Antibody recognition of a bacterial DnaJ domain-containing protein

The target is a bacterial DnaJ domain-containing protein: KESEQIKIDKAYKLLNVSQGEELSEIKKRFKKLLYKYHPDRVYNQGQEVVDKYTLTFQSIQAAFETIQADKSTQTTLRAS

The starting antibody Fv, with each chain numbered sequentially, is: VH: QVQLVQSGAEVKKPGSSVKVSCKASGGSLNKYSVSWVRQAPGQGLEWMGGIIPKYNLTNYAQKFQGRVTITADESSAYMELSSLRSEDTAVYYCATGDPNYLNGPLEYWGQGTLVTVSS VL: DIQMTQSPSTLSASVGDRVTITCRASQNVYSVLAWYQQKPGKAPNLLIYKASVLQTGVPSRFSGSGSGTEFTLTISSLQPDDLATYYCQQYDDPSTFGQGTKVEVK

The two are predicted to dock like this:
Amino acid sequence: KESEQIKIDKAYKLLNVSQGEELSEIKKRFKKLLYKYHPDRVYNQGQEVVDKYTLTFQSIQAAFETIQADKSTQTTLRAS
Amino acid sequence: QVQLVQSGAEVKKPGSSVKVSCKASGGSLNKYSVSWVRQAPGQGLEWMGGIIPKYNLTNYAQKFQGRVTITADESSAYMELSSLRSEDTAVYYCATGDPNYLNGPLEYWGQGTLVTVSS
Amino acid sequence: DIQMTQSPSTLSASVGDRVTITCRASQNVYSVLAWYQQKPGKAPNLLIYKASVLQTGVPSRFSGSGSGTEFTLTISSLQPDDLATYYCQQYDDPSTFGQGTKVEVK
């Protein structure tokens, strides 16, 4: 529970977005980060660089998935 | 491996809307991104936009922003183009690619749907 | 949006010729570049992605090179089956296609 809130806080920080921002605005930032860190951008720079981009890319995806789940929980709590 | 089957040809009047569907018949679209690409008669390919279904994350070409809406469920994607004009007459393709890209590369293509806009 | 310019617009060559098609981007697209082949009445086929990686099932006479703003598609020995229109696509954000290169066999 405490660990889950830390994970949520870190996800918002990783994407440099506030917890009060609408999901639609967060998706815009997520999109920019997906393209910035996509491994295809660095395919010609060798496997070490590709691997670093892949790890960053996966972290961005995991953070967004955490945020998307958090926003869904916020919506459910407001409706109940 | 996915096979994409699109809805049938349509004839539309200027000012109306069209919704073209794209169904995966060998699996789920959740493993892919889906793009929509059109081709006017005798012309080149034009990317319109795409979606990553698992995130409900869309991206649209600036030319179509405000007129195009792309949606998806587990097995199908849809493209709706509003305020149709004669220059929107084209074959509309759906295509799938890497689920982490909205735009490509586009590995599997549907058969295309001819939309004719005439008065 | 990033503009993609292909050259030539039409190319006529003999069977066995080496054919080169060039695609130029208006800004850096890194290696985020694909090539497609399209035959009349058919959907396009992916040939190459990441600028240089051959798609599964594509004959080895096709190759791609380049990064940044200039890319080439090469057919090392043109075959009759290669009569088609070829498109590049940058799939960075937002995506755009080149205008196409029609390859005709003499």
């Amino acid at each position: 529970k405490e660990s889950e809130q830390i994970k949520i806080d870190k996800a918002y920080k990783l994407l440099n977005v506030s917890q009060g921002e609408e999901l639609s605005e967060i998706k815009k930032r997520f999109k920019k980060l997906l393209y910035k860190y996509h491994p295809d951008r660095v395919y010609n720079q060798g496997q070490e660089v590709v691997d670093k981009y892949t790890l960053t890319f996966q972290s961005i995806q995991a953070a967004f998935e955490t945020i998307q789940a958090d926003k869904s929980t916020q919506t459910t709590l407001r409706a109940s | 491996q996915v096979q994409l089957v699109q809805s049938g040809a349509e004839v539309k009047k200027p000012g109306s809307s069209v919704k073209v569907s794209c169904k995966a018949s060998g699996g789920s679209l959740n493993k892919y991104s889906v793009s929509w690409v059109r081709q006017a008669p005798g012309q080149g390919l034009e990317w319109m936009g795409g979606i990553i279904p698992k995130y409900n994350l869309t991206n649209y070409a600036q030319k179509f922003q405000g007129r195009v809406t792309i949606t998806a469920d587990e097995s199908s994607a849809y493209m709706e183009l509003s305020s149709l004009r004669s220059e929107d007459t084209a074959v509309y393709y759906c295509a799938t690619g890497d689920p982490n890209y909205l735009n490509g590369p586009l590995e599997y293509w549907g058969q295309g749907t001819l939309v004719t806009v005439s008065s | 949006d990033i503009q993609m310019t292909q050259s030539p617009s039409t190319l006529s060559a003999s069977v066995g010729d080496r054919v080169t098609i060039t695609c130029r981007a208006s800004q850096n697209v890194y290696s985020v570049l694909a090539w497609y082949q399209q035959k009349p009445g058919k959907a396009p086929n992916l040939l190459i992605y990441k600028a240089s990686v051959l798609q599964t099932g594509v004959p080895s006479r096709f190759s791609g090179s380049g990064s940044g703003t200039e890319f080439t598609l090469t057919i090392s020995s043109l075959q009759p089956d290669d009569l088609a229109t070829y498109y590049c696509q940058q799939y960075d954000d937002p995506s755009t296609f080149g205008q196409g290169t029609k390859v005709e066999v003499k």

All structures and effects on binding described here are computed predictions, and none has been measured.

The first design combines heavy N100T with light S31H and K50N, and scores far below the starting antibody. Originally, heavy N100 in CDR-H3 lies against target F57 and hydrogen-bonds to Q61, light S31 bonds to target N44, and light K50 rests against target D40 and Y43. The variant cannot be placed reliably on the target, so its contacts are unknown.

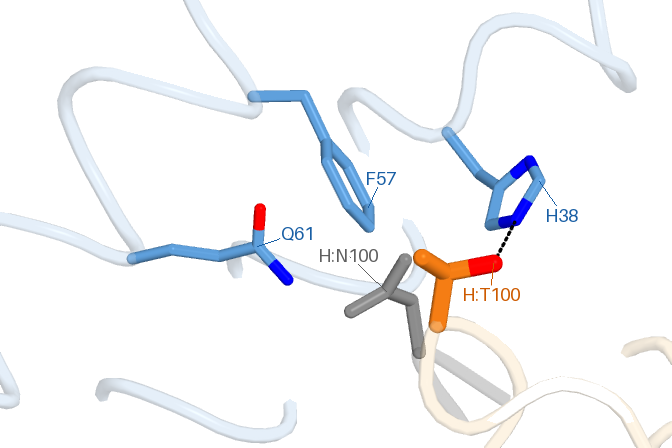
Heavy N100T near target H38, F57 and Q61, with the old side chain gray, the new one orange and target residues blue. In every panel, a dashed line is a polar contact in that particular model; a bond that most other predictions lack is treated as absent in the text.

Heavy K54L with light Y91F also scores far below the start. Heavy K54 only grazes target Q68, and leucine makes no lasting contact. Light Y91, in CDR-L3, hydrogen-bonds to target D40, whereas phenylalanine lacks the hydroxyl and loses touch. The missing bond may be costly, even though heavy Y101 and light K50 gain polar contacts with D40.

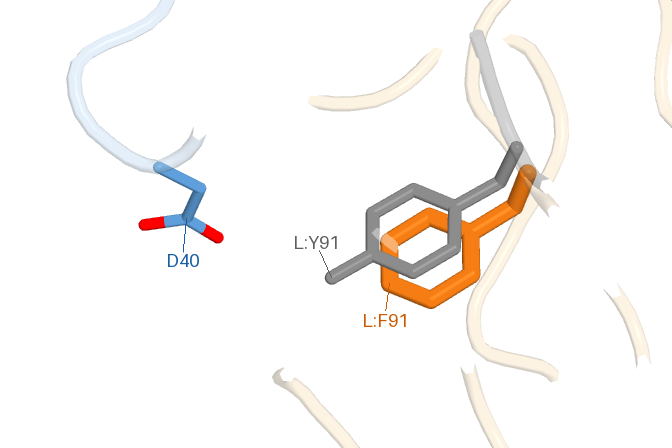
Light Y91F beside target D40.

Heavy N56D with light E93 in place of aspartate (D93E) scores above the start and becomes the running best. In CDR-H2, heavy D56 keeps the backbone hydrogen bond to target K27 and adds a salt bridge to it. Light E93 has less contact with target Y35 than aspartate had, so the new charge pair is the likelier source of the gain.

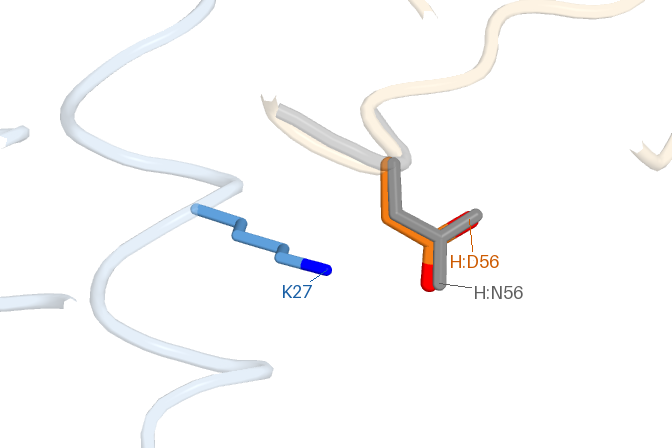
Heavy N56D beside target K27.

Heavy D56P with light E93N scores below the running best. Proline preserves the backbone bond to target K27 but cannot form the salt bridge, while light residue 93 still only brushes target Y35. This again suggests that an acid suits heavy position 56.

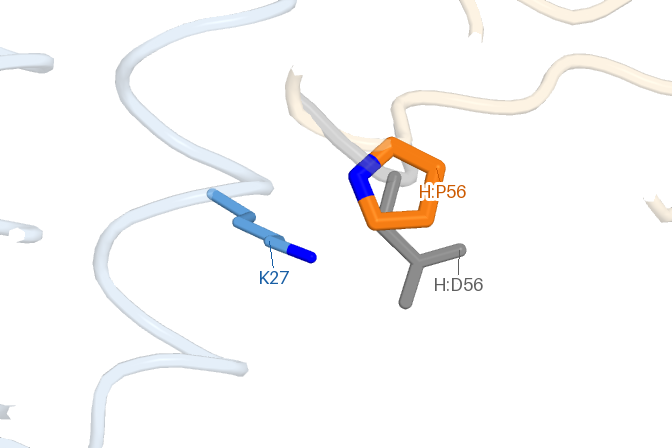
Heavy D56P beside target K27.

The design with heavy N100P and light V32P scores far below the running best. Heavy P100 touches target H38 and F57 but has no amide to bond with Q61. In CDR-L1, light P32 gives up most of valine's contact with target D40 and R41, and light S31 and Y91 lose their hydrogen bonds. Either proline could be distorting its loop.

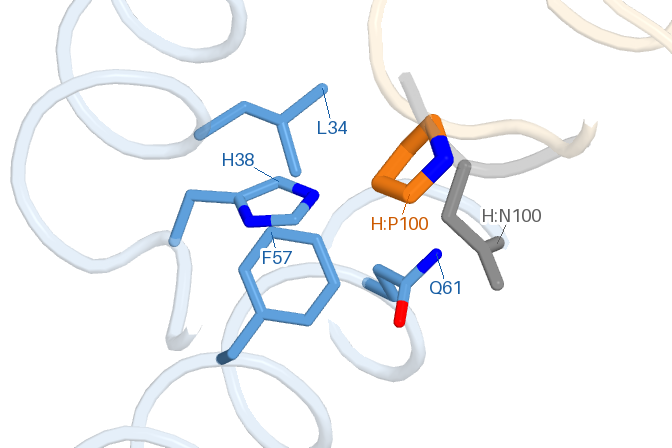
Heavy N100P among target L34, H38, F57 and Q61.

Heavy N59E with heavy Y101T scores about level with the running best, which stays in place. Heavy E59 retains the hydrogen bond to target Y35 and adds a salt bridge to K31, and heavy T101 touches target H38 as tyrosine did. The smaller side chain at 101, or the loss of a backbone bond between heavy Y55 and target K27, may offset the added charge pair.

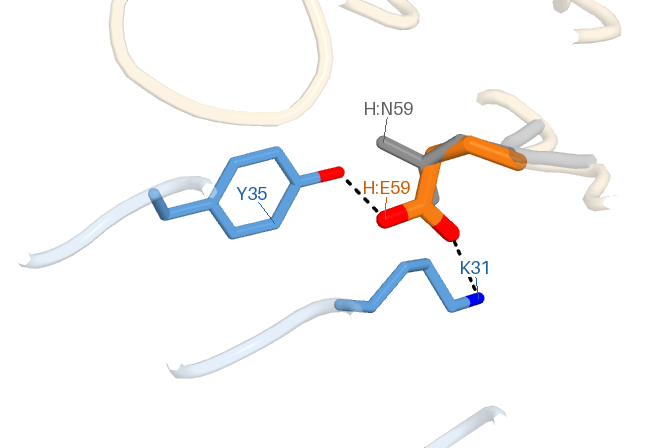
Heavy N59E beside target K31 and Y35.

Pairing heavy L57V with light Y91H gives a score below the running best. Heavy V57 keeps leucine's contacts with target K27 and F30 and also meets K31. Light H91, like the earlier phenylalanine, loses the bond to target D40, which points to the tyrosine hydroxyl as useful in this setting.

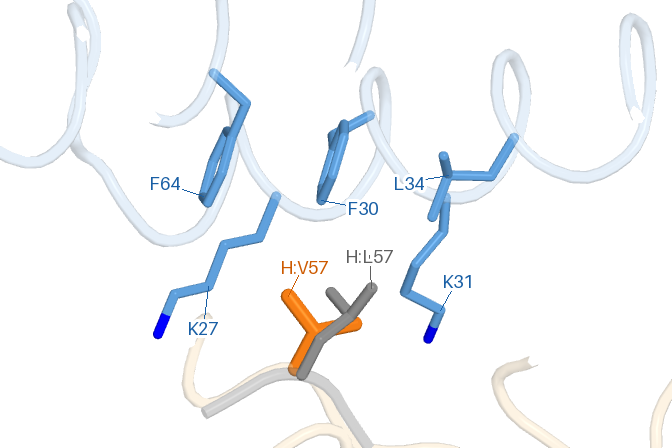
Heavy L57V among target K27, F30, K31, L34 and F64.

Heavy P99I with light S31I and V53T scores above the running best, and all three substitutions are carried forward. Light I31 trades serine's hydrogen bond to target N44 for contact with D40 and Y43, whose ring offers a suitable surface for a nonpolar side chain. Light T53 lets go of Y43 as light Y30 takes it up. Heavy residue 99 has no stable contact before or after, but heavy K54 gains a salt bridge to target E65. Better packing around Y43 is a plausible contributor.

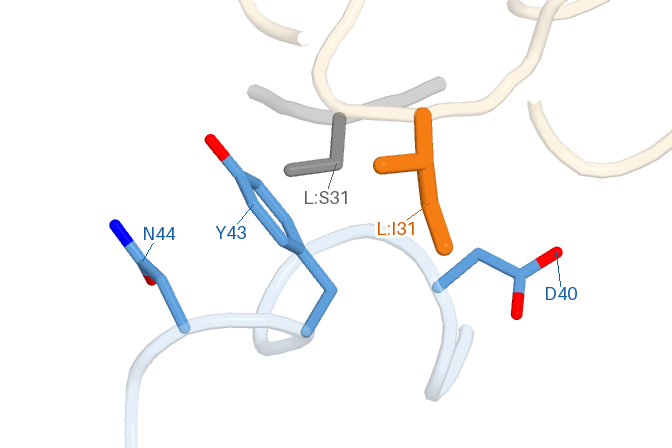
Light S31I beside target D40, Y43 and N44.

Heavy D56N with light I31A scores far below the new running best. Asparagine forfeits the salt bridge to target K27. Alanine is too short to reach target Y43, and light Y30 and S67 lose that residue too. Both substitutions remove features gained earlier, and their costs cannot be separated.

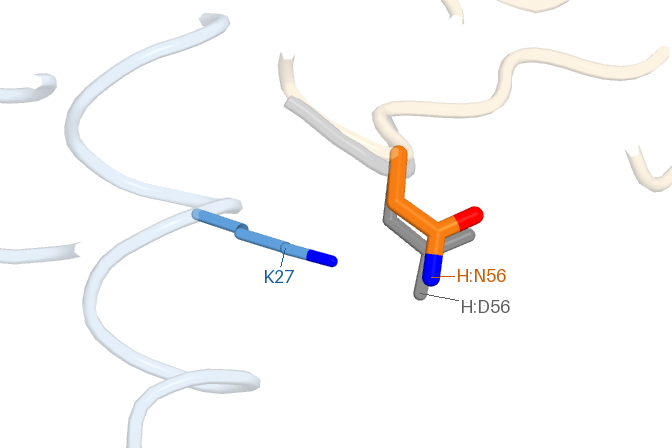
Heavy D56N beside target K27.

Light V32S with light P94T scores above the running best and replaces it. Light V32 by now only skims target D40, and neither new side chain holds a contact with the target. Elsewhere, heavy Y101 settles against D40 and light E93 gains a backbone hydrogen bond to target Y35. The benefit is probably indirect, perhaps through a change in loop shape.

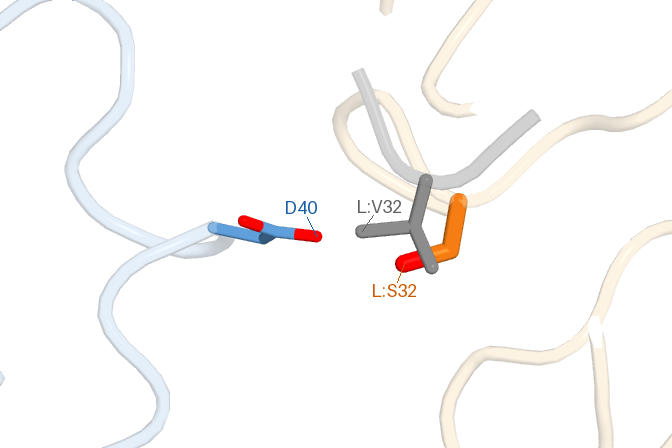
Light V32S near target D40.

With heavy L57I and light E93D, the score is essentially unchanged, and the running best is retained. Isoleucine covers target K27, F30 and K31 just as leucine does. The shorter light D93 loses glutamate's salt bridge to target R41 and backbone bond to Y35, but light Y30 and D92 form hydrogen bonds to R41 and Y35 respectively, which may compensate.

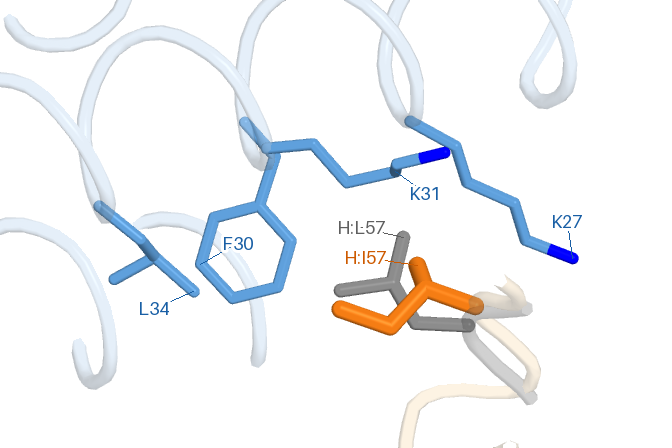
Heavy L57I among target K27, F30, K31 and L34.

Heavy Y55N with heavy Y101S scores far below the running best. The Y55 side chain, in CDR-H2, lies against target F30, F64 and E65 and hydrogen-bonds to E65. Of these partners asparagine keeps only F64, though it gains a backbone bond to Q68. Heavy S101 loses tyrosine's contacts with target H38 and D40 altogether. Both small side chains seem to leave useful surface uncovered.

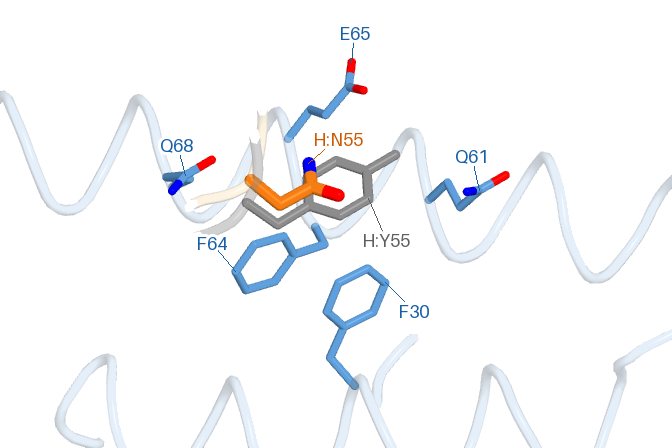
Heavy Y55N among target F30, Q61, F64, E65 and Q68.

Heavy Y55E with heavy N103V likewise scores far below the running best, and no dependable bound structure emerges. Glutamate would put a negative charge beside target E65 and the nonpolar rings of F30 and F64. Valine cannot make the side-chain hydrogen bond that asparagine can offer target Y35. Either could be responsible.

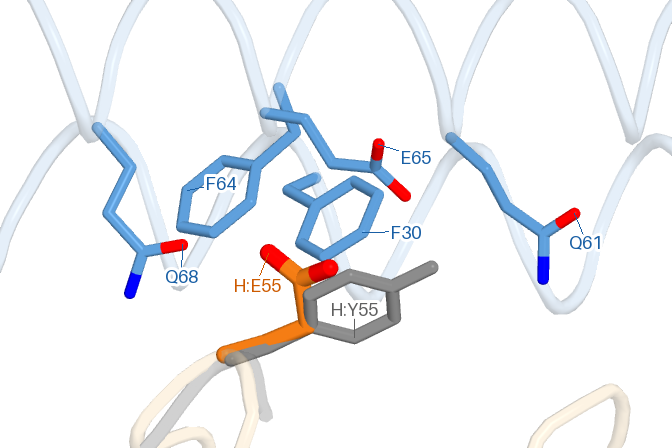
Heavy Y55E laid onto the earlier design's pose, among target F30, Q61, F64, E65 and Q68.

Heavy N100V with light E93W scores below the running best. Valine keeps the backbone bond to target H38 and the contact with F57, but not the bond to Q61. Tryptophan still lies against target Y35, yet loses the backbone bond to it and the salt bridge to R41. Nonpolar contact apparently does not make up for these polar interactions.

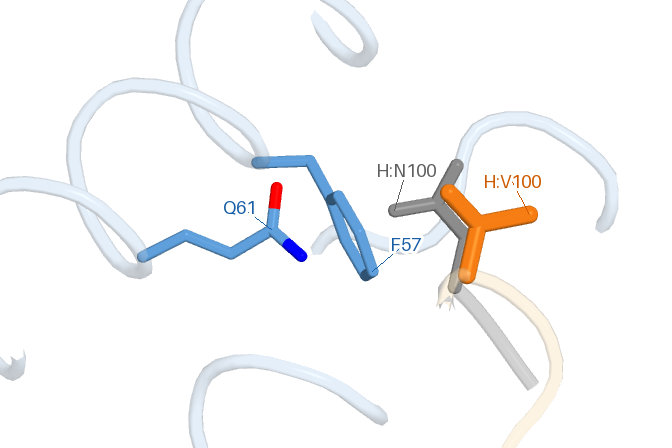
Heavy N100V beside target F57 and Q61.

Heavy Y55Q with heavy N100M also scores below the running best. Glutamine retains tyrosine's target partners, including the hydrogen bond to E65, although it has no ring to lay against F30 and F64. Methionine adds contact with target P39 but, like proline and valine, makes no bond to Q61. The lost ring, the lost bond or both may account for the drop.

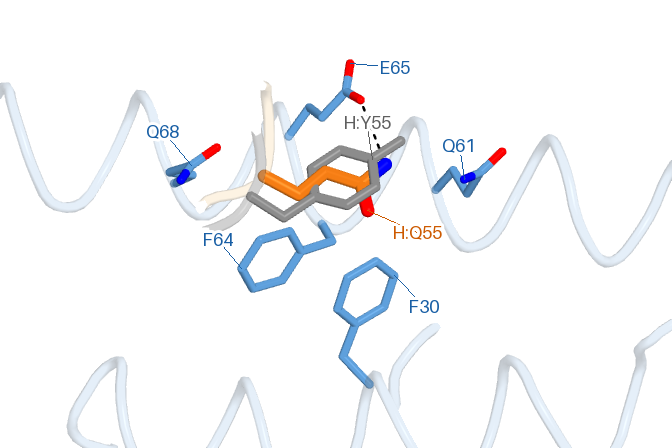
Heavy Y55Q among target F30, Q61, F64, E65 and Q68.

The best design overall carries heavy N56D and P99I with light S31I, V32S, V53T, D93E and P94T. It scores far above the start and has a confidently predicted interface.

Its sequence is: VH: QVQLVQSGAEVKKPGSSVKVSCKASGGSLNKYSVSWVRQAPGQGLEWMGGIIPKYDLTNYAQKFQGRVTITADESSAYMELSSLRSEDTAVYYCATGDINYLNGPLEYWGQGTLVTVSS VL: DIQMTQSPSTLSASVGDRVTITCRASQNVYISLAWYQQKPGKAPNLLIYKASTLQTGVPSRFSGSGSGTEFTLTISSLQPDDLATYYCQQYDETSTFGQGTKVEVK

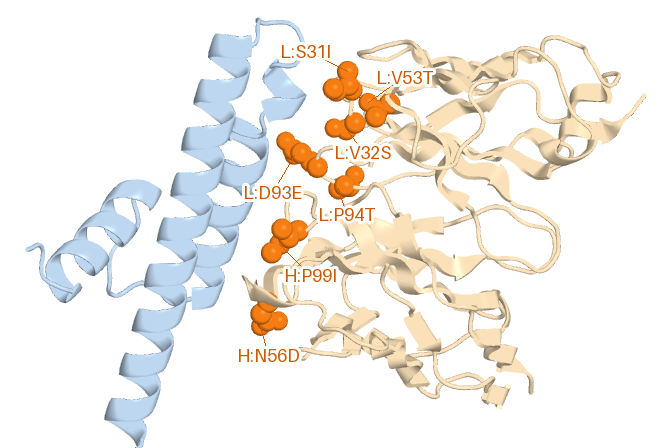
The final complex, with the target pale blue, the antibody pale orange and side chains that differ from the start as orange spheres.

Because every design changes several residues, preferences at single positions remain inferences. In CDR-H2, the predictions favor tyrosine at heavy 55 against target F30, F64 and E65, an acid at heavy 56 facing target K27, and leucine or isoleucine at heavy 57 over target K27, F30 and K31. In CDR-H3, they favor asparagine at heavy 100 for its bond to target Q61. Heavy Y101 and N103 also carry the interface, at target H38, D40 and Y35, although threonine is tolerated at 101 in one design.

On the light chain, the predictions favor a sizeable nonpolar side chain at 31 against target Y43, acids at 92 and 93 near target R41, and the pairing of S32 with T94. Light Y91 appears worth keeping, although its bond to target D40 is absent from the final model. They disfavor replacing heavy Y55 with a smaller polar or acidic residue, removing the charge at heavy 56, shrinking light 31 to alanine, and giving up the amide at heavy 100.